# Editing a nanobody against a bacterial GIY-YIG domain-containing protein

The starting design was a 124-residue nanobody (VHH) modelled against a bacterial GIY-YIG domain-containing protein. Every structure and binding outcome described here was computed rather than measured.

Target sequence: MAWTYILECSDGSFYTGSTALDDVEARVWQHNNDPDRGANFTRKRRPVHLAYAEQFDRIDDAFAREKQIQGWSRAKKLALIHHRGEDLPALAHPKPVAGEPS

Starting binder sequence: EVQLVESGGGLVQPGGSLRLSCAASGFTFSSYTMGWFRQAPGQEREFVALIYSKFPGADYSDSAKGRFTISRDNAKNTVYLQMNSLKPEDTGVYFCAAWGLVRRGRVLYRKSYWGQGTQVTVSS

Predicted starting complex, target first:
């Protein structure tokens, strides 16, 4: 089991990664707290928050997805993060608007 | 219906202390990461503190480290922010936040819940 994920950093930038950890939230914790298992990019921009995660059976597929997403513009990453078409009716889950926290 | 209700704000002199509270309902509180953000007039909202649900510990912004303490009481569905050694720069509206995840098949999306905020004013 593996994950492709996007983190939102403290400065608003995005970090894309992949992990073989079963619990993607454990990987986010490592980014925020682990001196050895984080990444230099996120370590300089703590705290980071999980914005998106996608599960795969194999780490190789998660890594391929990571490389795909890393090539995307910020606008395209934002579109993925704010994927609201899978939420139940919008009346119960209002859409994020410019200037509102997510 | 999810609700986050902040209280404990007010007017305080520099060097003083305040304790903010955020009462939560409408979700399984003990499974959510909770946090505090603040917004000064004319500025963007900024991170202050968070406290994990699954893992021990808390994280703080550089401006909060050493002065503020976040804590939670899962029995009362409440998160707290103890603010000591307050400065005029700490003035702003303080918002409680909860981080939830929504699963759609193989995908997890972050779902954020926000309170209406409580005013903290530190005047010299």
């Amino acid at each position: 089991m593996a994950w492709t994920y996007i983190l939102e950093c403290s400065d608003g930038s995005f970090y894309t990664g992949s992990t073989a950890l079963d619990d993607v939230e454990a990987r986010v914790w490592q980014h925020n707290n682990d001196p050895d298992r984080g990444a230099n990019f996120t370590r300089k921009r703590r705290p980071v928050h999980l914005a998106y995660a996608e599960q795969f059976d194999r780490i190789d597929d998660a890594f391929a997805r990571e490389k795909q997403i890393q090539g995307w513009s910020r606008a395209k990453k934002l579109a993925l993060i704010h994927h609201r078409g899978e939420d139940l009716p919008a009346l119960a889950h209002p859409k994020p608007v410019a200037g509102e926290p997510s | 219906e999810v609700q986050l209700v902040e209280s404990g704000g007010g007017l305080v002199q520099p060097g003083g202390s305040l304790r903010l509270s955020c009462a939560a309902s409408g979700f399984t509180f003990s499974s959510y990461t909770m946090g505090w953000f603040r917004q000064a007039p004319g500025q963007e909202r900024e991170f202050v503190a968070l406290i994990y649900s699954k893992f021990p510990g808390a994280d703080y912004s550089d401006s909060a480290k050493g002065r503020f303490t976040i804590s939670r009481d899962n029995a009362k569905n409440t998160v707290y922010l103890q603010m000591n050694s307050l400065k005029p720069e700490d003035t702003g509206v303080y918002f409680c936040a909860a981080w939830g995840l929504v699963r759609r098949g193989r995908v997890l999306y972050r779902k954020s819940y926000w309170g209406q905020g409580t005013q903290v004013t530190v005047s010299s």

Numbering runs sequentially along each chain, without an antibody scheme.

The binder sat mainly on two loops. In CDR2, Tyr52 and Phe55 lay against the target helix carrying Trp29, while Lys54 paired with target Asp23 and Glu25. CDR3 ran alongside a target strand, with backbone hydrogen bonds from Arg106, Leu108 and Arg110 to target Gln55, Ala53 and Ala51, respectively. Each step edited the incumbent, meaning the best binder so far, and was compared with it.

Step 1. Phe55, which rested on target Glu25, Ala26 and Trp29, was changed to His. Introducing this edit brought a decline in predicted binding, and it was dropped. No reliable pose emerged. The smaller, more polar ring probably covered this helical patch less well.

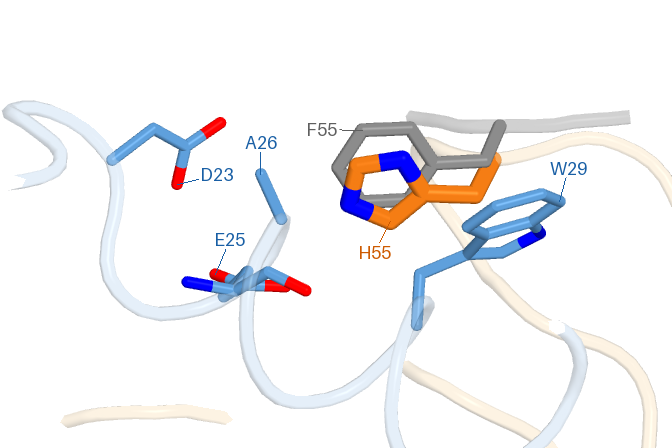
Binder Phe55 to His near target Asp23, Glu25, Ala26 and Trp29, with the old side chain gray, the new one orange and target residues blue. Throughout, dashed lines are the polar contacts of just the one model drawn; the description keeps to bonds found in a majority of the models.

Step 2. Tyr52 to Gln came with Val102 to Asn. The tyrosine had touched target Trp29 and hydrogen-bonded to Asn32 and Asn33, while the valine had no steady partner. The predicted verdict was a severely impaired binder, and the incumbent stayed. The variant could not be placed confidently. Losing the aromatic ring was a plausible cause, though neither edit was isolated.

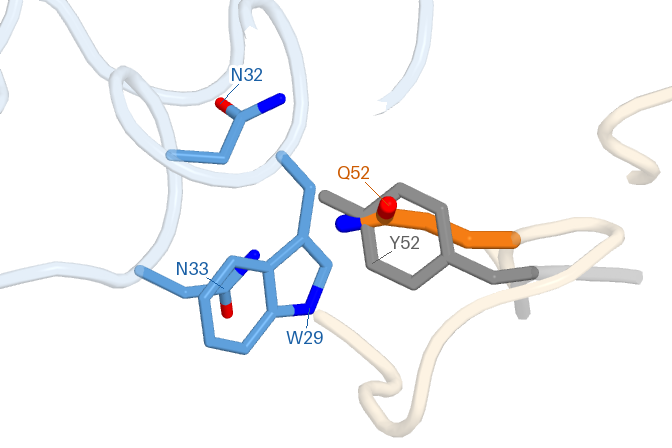
Binder Tyr52 to Gln near target Trp29, Asn32 and Asn33.

Step 3. Tyr109 to Arg and Arg110 to Leu altered CDR3. Tyr109 had touched target Tyr52 and His83, while Arg110 held target Leu50 and Ala51 and formed a salt bridge with Glu8. The bottom line was essentially unaffected predicted binding, so neither edit was kept. In a shifted pose, Arg109 retained the tyrosine's partners and bonded to the backbone of target Leu80, while Leu110 met target Pro89. Gains may have offset losses.

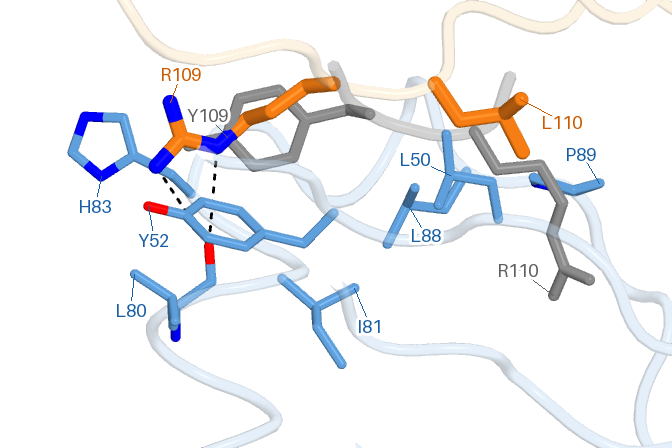
Binder Tyr109 to Arg and Arg110 to Leu near target Tyr52, Leu80, His83 and Pro89.

Step 4. Leu101 to Val shortened a CDR3 side chain that pressed against target Glu25 and Leu50. In terms of predicted binding, this was an improvement, and the variant became the incumbent. Valine only grazed those residues, and the pose moved. Less bulk here may have let the rest of the interface settle more comfortably.

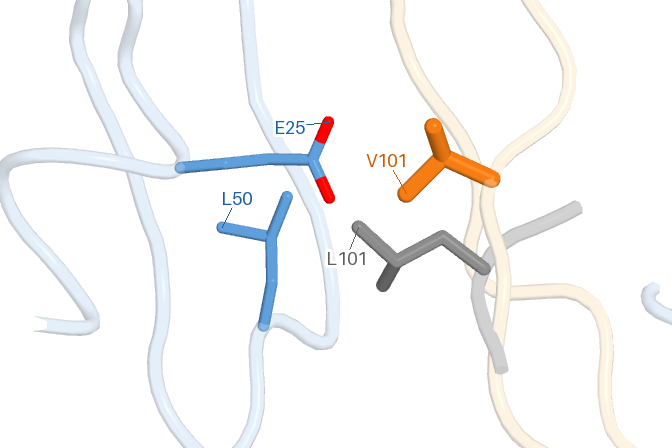
Binder Leu101 to Val near target Glu25 and Leu50.

Step 5. Trp99 to Arg replaced a CDR3 ring lying against target His49. The expected effect on affinity was detrimental, and the edit was set aside. Arginine kept the contact and added a hydrogen bond to it, while a shift let the backbone of binder Pro56 bond to target Trp29. These bonds perhaps failed to repay the loss of a broad aromatic surface in this setting.

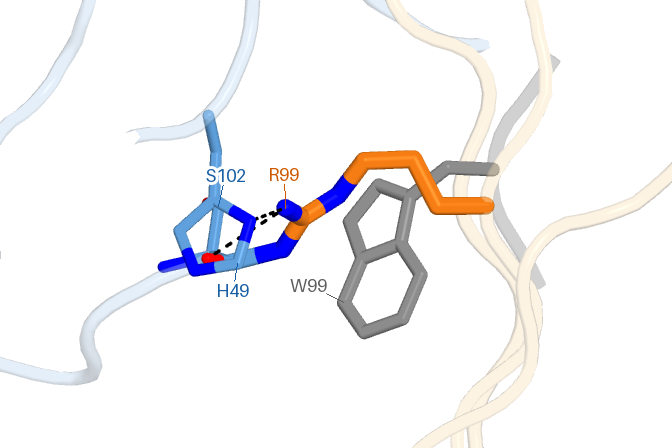
Binder Trp99 to Arg near target His49 and Ser102.

Step 6. Thr33 to Lys changed a CDR1 residue with no stable target contact. The variant was predicted to engage the target less strongly than the incumbent, which stayed. Lysine merely brushed target His49 as the pose shifted, and binder Tyr109 reached target Gly85. The new charge had found no acidic partner, which may have made it costly.

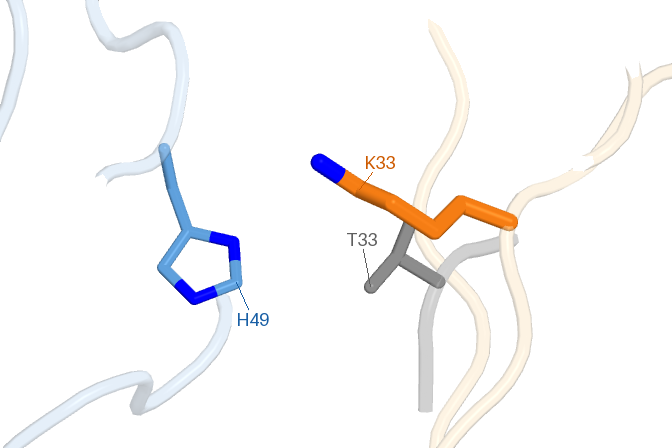
Binder Thr33 to Lys near target His49.

Step 7. Trp99 to Arg was paired with Lys111 to Gln in CDR3. The tryptophan had leaned on target His49, and the lysine scarcely reached target Glu86. Introducing both lowered predicted binding, and the pair was dropped. Arg99 again bonded to target His49 in a shifted pose, while Gln111 had no lasting contact. Given step 5, the arginine was the likelier cause.

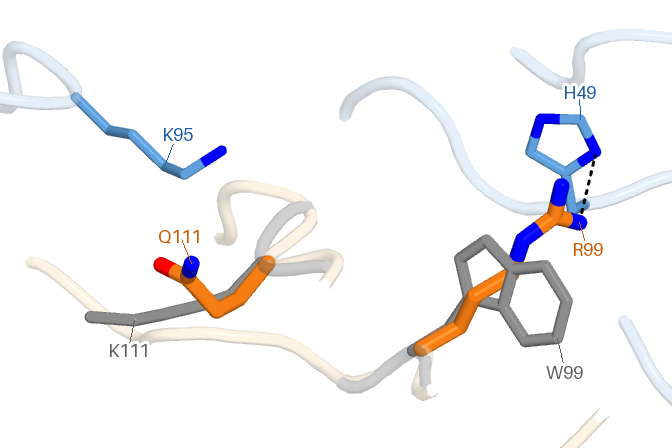
Binder Trp99 to Arg and Lys111 to Gln near target His49 and Lys95, with the old binder laid onto the new pose.

Step 8. Leu108 to Phe enlarged a CDR3 side chain nestled against target Trp3 and Ala53. The computed verdict was an impaired binder, so leucine stayed. Phenylalanine kept the backbone bond and the Trp3 contact but no longer packed against Ala53, and binder Lys54 lost its salt bridge to target Glu25. The rigid ring probably fitted less well than a branched chain.

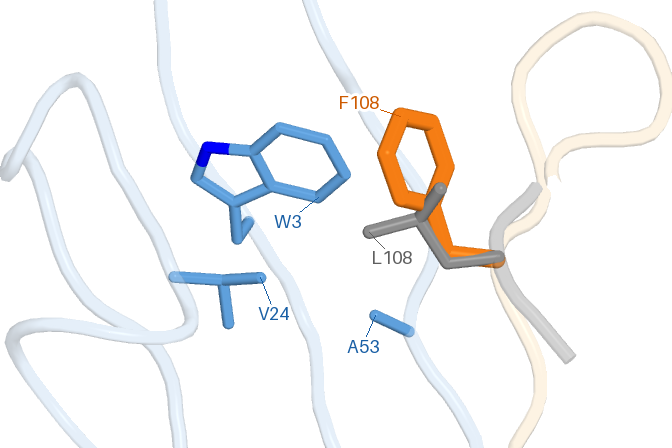
Binder Leu108 to Phe near target Trp3, Val24 and Ala53.

Step 9. Tyr52 to Phe, Arg106 to Glu and Leu108 to Gly came together. The tyrosine had engaged target Trp29, Asn32 and Asn33. The other two held the target strand, with Arg106 also pairing with target Asp57. The bottom line was far poorer predicted binding, and nothing was kept. No dependable pose resulted. Removing a bonding hydroxyl, reversing a paired charge and deleting a hydrophobic side chain could each have contributed.

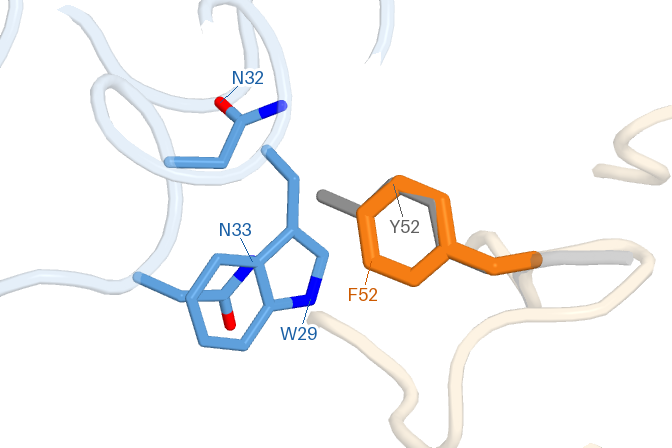
Binder Tyr52 to Phe near target Trp29, Asn32 and Asn33, with the variant laid onto the earlier pose.

Step 10. Lys111 to Gln was tried alone, replacing a residue in glancing contact with target Glu86. In terms of predicted binding, it was neither a gain nor a loss, and the incumbent stayed. The pose shifted and glutamine found no steady partner. The lysine apparently mattered little, which supported blaming Arg99 in step 7.

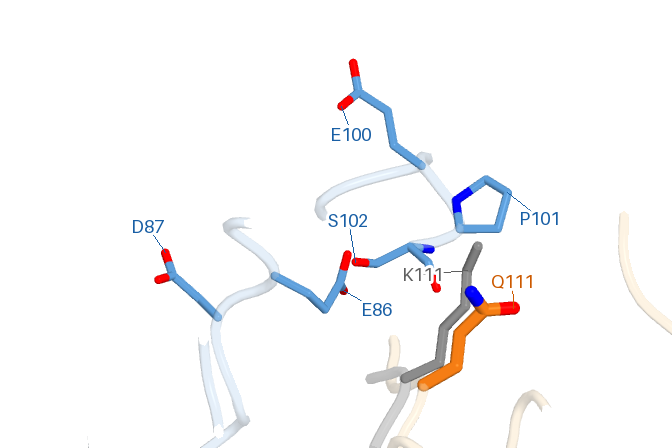
Binder Lys111 to Gln near target Glu86, Asp87 and Glu100.

Step 11. Val101 to Asp accompanied Ser112 to Ala in CDR3. The valine had lightly touched target Glu25 and Leu50, and the serine had no regular contact. The expected effect on affinity was strongly detrimental, and both were discarded. The pose was uncertain. A carboxylate beside an acidic residue and a hydrophobic one was the likelier problem, although the edits were not separated.

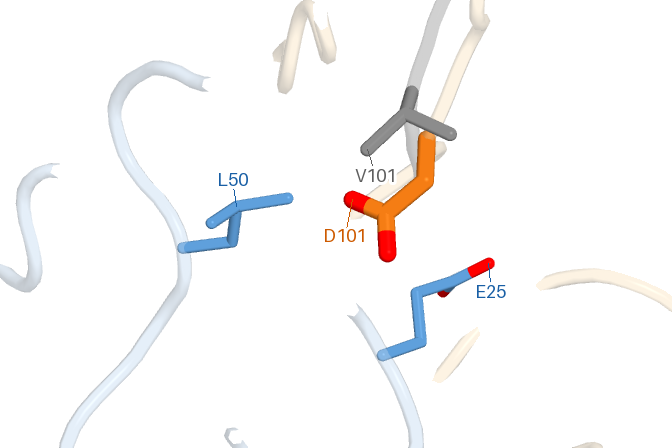
Binder Val101 to Asp near target Glu25 and Leu50, with the variant laid onto the earlier pose.

Step 12. Phe55 to Tyr, Val101 to Leu and Ser112 to Thr were combined. Phe55 had covered target Glu25, Ala26 and Trp29, Val101 skimmed target Glu25 and Leu50, and Ser112 lacked a partner. The variant was predicted to engage far less strongly than the incumbent and was dropped. In a shifted pose, Tyr55 bonded to target Asp23 but left Glu25, Leu101 regained its original contacts, and Thr112 stayed free. Undoing step 4 probably hurt, and the added hydroxyl may have too.

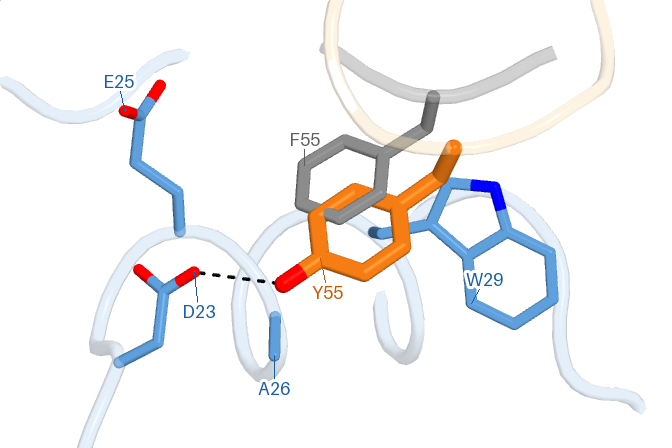
Binder Phe55 to Tyr near target Asp23, Glu25, Ala26 and Trp29.

Step 13. Thr33 to Lys and Trp99 to Arg were joined by Arg110 to Pro. Thr33 had no steady contact, Trp99 lay on target His49, and Arg110 engaged target Glu8, Leu50 and Ala51. Introducing all three improved predicted binding and gave a new incumbent. The pose shifted: Lys33 formed a salt bridge with target Glu25, which binder Lys54 released, Arg99 only grazed target His49, and Pro110 sat on target Ala51. Binder Pro56 also settled against target Trp29. Proline cannot donate a backbone hydrogen bond, but position 110 had already lost its bond to the strand. It may have stiffened the loop into a shape that suited two edits that had been unfavorable singly, though it was never tested alone.

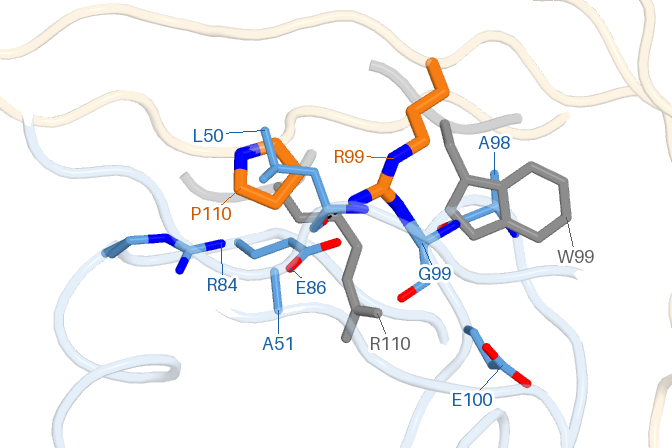
Binder Arg110 to Pro and Trp99 to Arg near target Leu50, Ala51, Arg84 and Glu100.

Step 14. Phe55 to Tyr came with Tyr109 to Arg and Pro110 to Leu. The old residues had touched the target's Trp29 helix, Arg84 and Ala51, respectively. The predicted verdict was a greatly impaired binder, and the incumbent stayed. Tyr55 added a bond to target Asp23, Arg109 lay against target Asp87, and Leu110 scarcely reached target Leu50 and Ala51. Losing proline's rigidity or adding the hydroxyl might have been responsible.

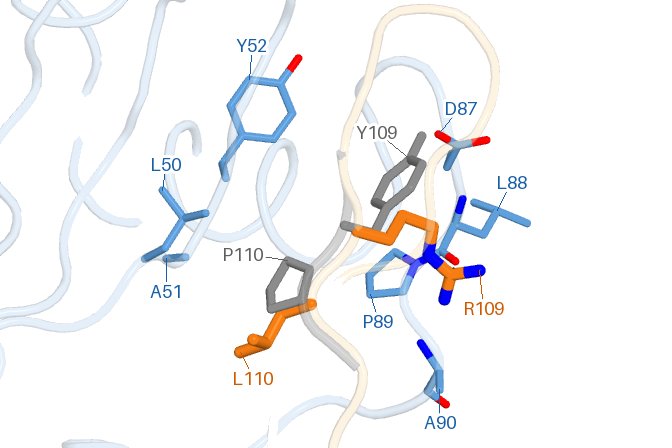
Binder Tyr109 to Arg and Pro110 to Leu near target Leu50, Ala51 and Asp87.

Step 15. Leu108 to Phe was tried on the current incumbent, where leucine touched target Trp3 and bonded to the Ala53 backbone. The bottom line was poorer predicted binding, so leucine remained. Phenylalanine kept both contacts, but the pose moved and binder Arg106 lost its salt bridge with target Asp57. As in step 8, extra bulk seemed to disturb a charge pair elsewhere.

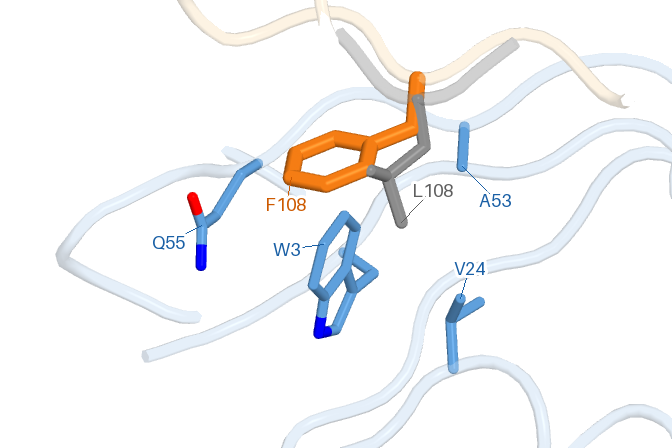
Binder Leu108 to Phe near target Trp3, Val24, Ala53 and Gln55.

Step 16. Ala58 to Thr in CDR2 and Val102 to Ile in CDR3 changed residues without steady target contacts. In terms of predicted binding, the pair improved on the incumbent and was carried forward. Neither new residue gained a partner, but the pose shifted. Binder Lys54 took back the salt bridge to target Glu25 from Lys33, and binder Val101 rested on that glutamate. An indirect effect on loop shape was possible, with neither edit separately creditable.

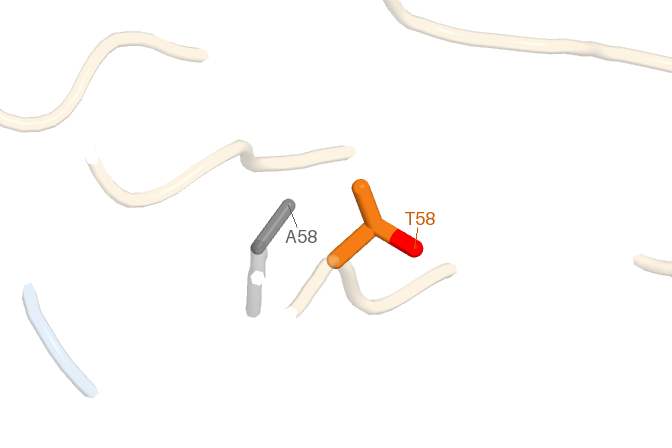
Binder Ala58 to Thr, with no target residue close enough to be drawn.

Step 17. Arg99 to Gly, Arg106 to Gln and Tyr109 to Phe were combined. The old residues had bonded to the target backbone at Leu50, Gln55 and Arg84, respectively, and Arg106 also paired with target Asp57. The expected effect on affinity was severely detrimental, and none was retained. No trustworthy pose was found. Several polar contacts were probably lost at once, and glycine may have loosened the loop.

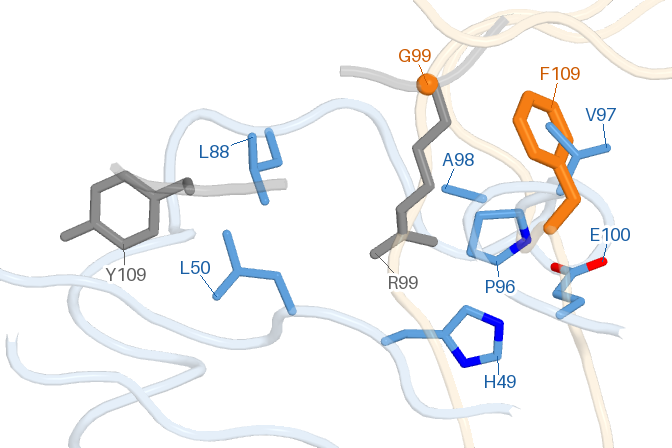
Binder Tyr109 to Phe and Arg99 to Gly near target His49, Leu50 and Leu88, with the variant laid onto the earlier pose.

Step 18. Pro56 to Met accompanied Arg103 to Ile and Arg106 to His. The proline had lain on target Trp29, both arginines bonded to target Gln55, and Arg106 paired with target Asp57. The variant was predicted to engage far less strongly than the incumbent, which stayed. Its placement was unresolved. The edits plausibly weakened the hold on helix and strand together.

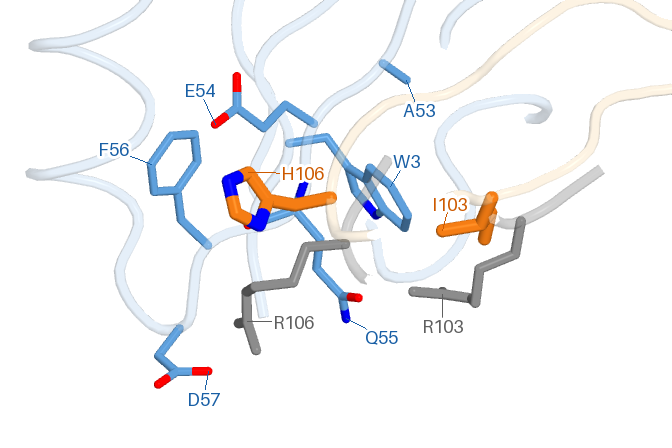
Binder Arg106 to His and Arg103 to Ile near target Glu54, Gln55 and Asp57.

Step 19. Lys33 to Arg in CDR1 and Leu50 to Val in CDR2 changed binder residues that by then had no stable target contact. Introducing them brought a steep decline in predicted binding, and both were dropped. No convincing pose emerged, and the contacts did not explain the loss.

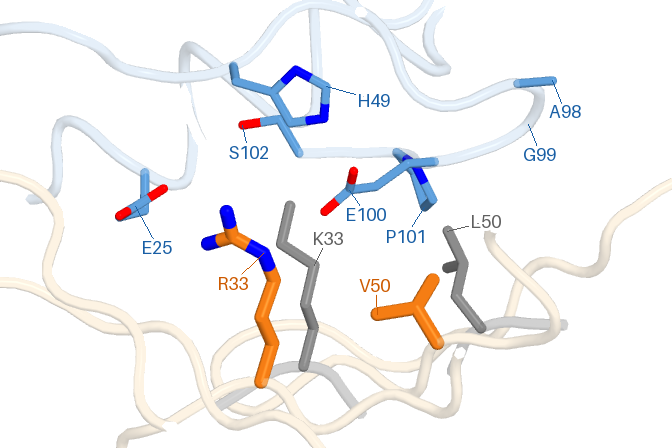
Binder Lys33 to Arg and Leu50 to Val near target Glu25, His49 and Glu100.

The best design overall came from step 16. It carried Thr33 to Lys, Ala58 to Thr, Trp99 to Arg, Leu101 to Val, Val102 to Ile and Arg110 to Pro. Its predicted binding was far better than the starting design's, and its interface was modelled with moderate confidence.

Final binder sequence: EVQLVESGGGLVQPGGSLRLSCAASGFTFSSYKMGWFRQAPGQEREFVALIYSKFPGTDYSDSAKGRFTISRDNAKNTVYLQMNSLKPEDTGVYFCAARGVIRRGRVLYPKSYWGQGTQVTVSS

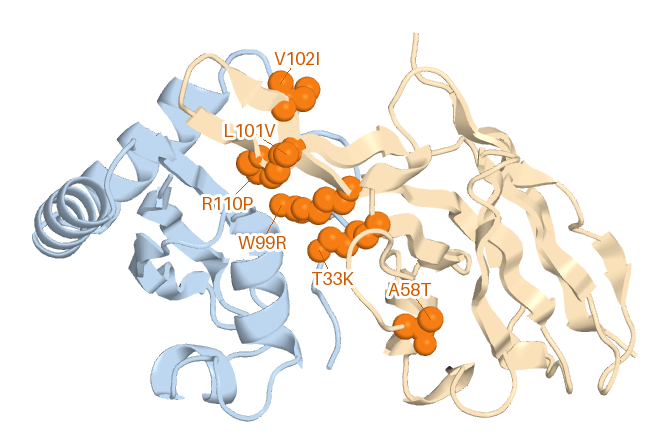
The whole final complex, with the target pale blue, the binder pale orange and side chains that differ from the start as orange spheres.

The predictions favored a binder that held both the target's Trp29 helix and its Ala51 to Gln55 strand. At the helix, that meant aromatic Tyr52 and Phe55 plus Pro56 around target Trp29, with positive Lys54 facing target Asp23 and Glu25. Along the strand, it meant backbone pairing through binder positions 106 and 108, Arg103 bonding to target Gln55, Arg106 reaching target Asp57, and aliphatic Val107 and Leu108 against target Tyr52 and Trp3. Nearby, binder Tyr109 bonded to target Arg84, and a small hydrophobic residue suited binder position 101.

Some preferences appeared only in groups: binder Lys33 and Arg99 were favored together with Pro110, and Thr58 together with Ile102. The predictions disfavored His at binder position 55 and Phe at 108. Less certainly, since those edits came in combinations, they also argued against Tyr at 55, an acid at 101, and replacing binder Tyr52 or Arg106.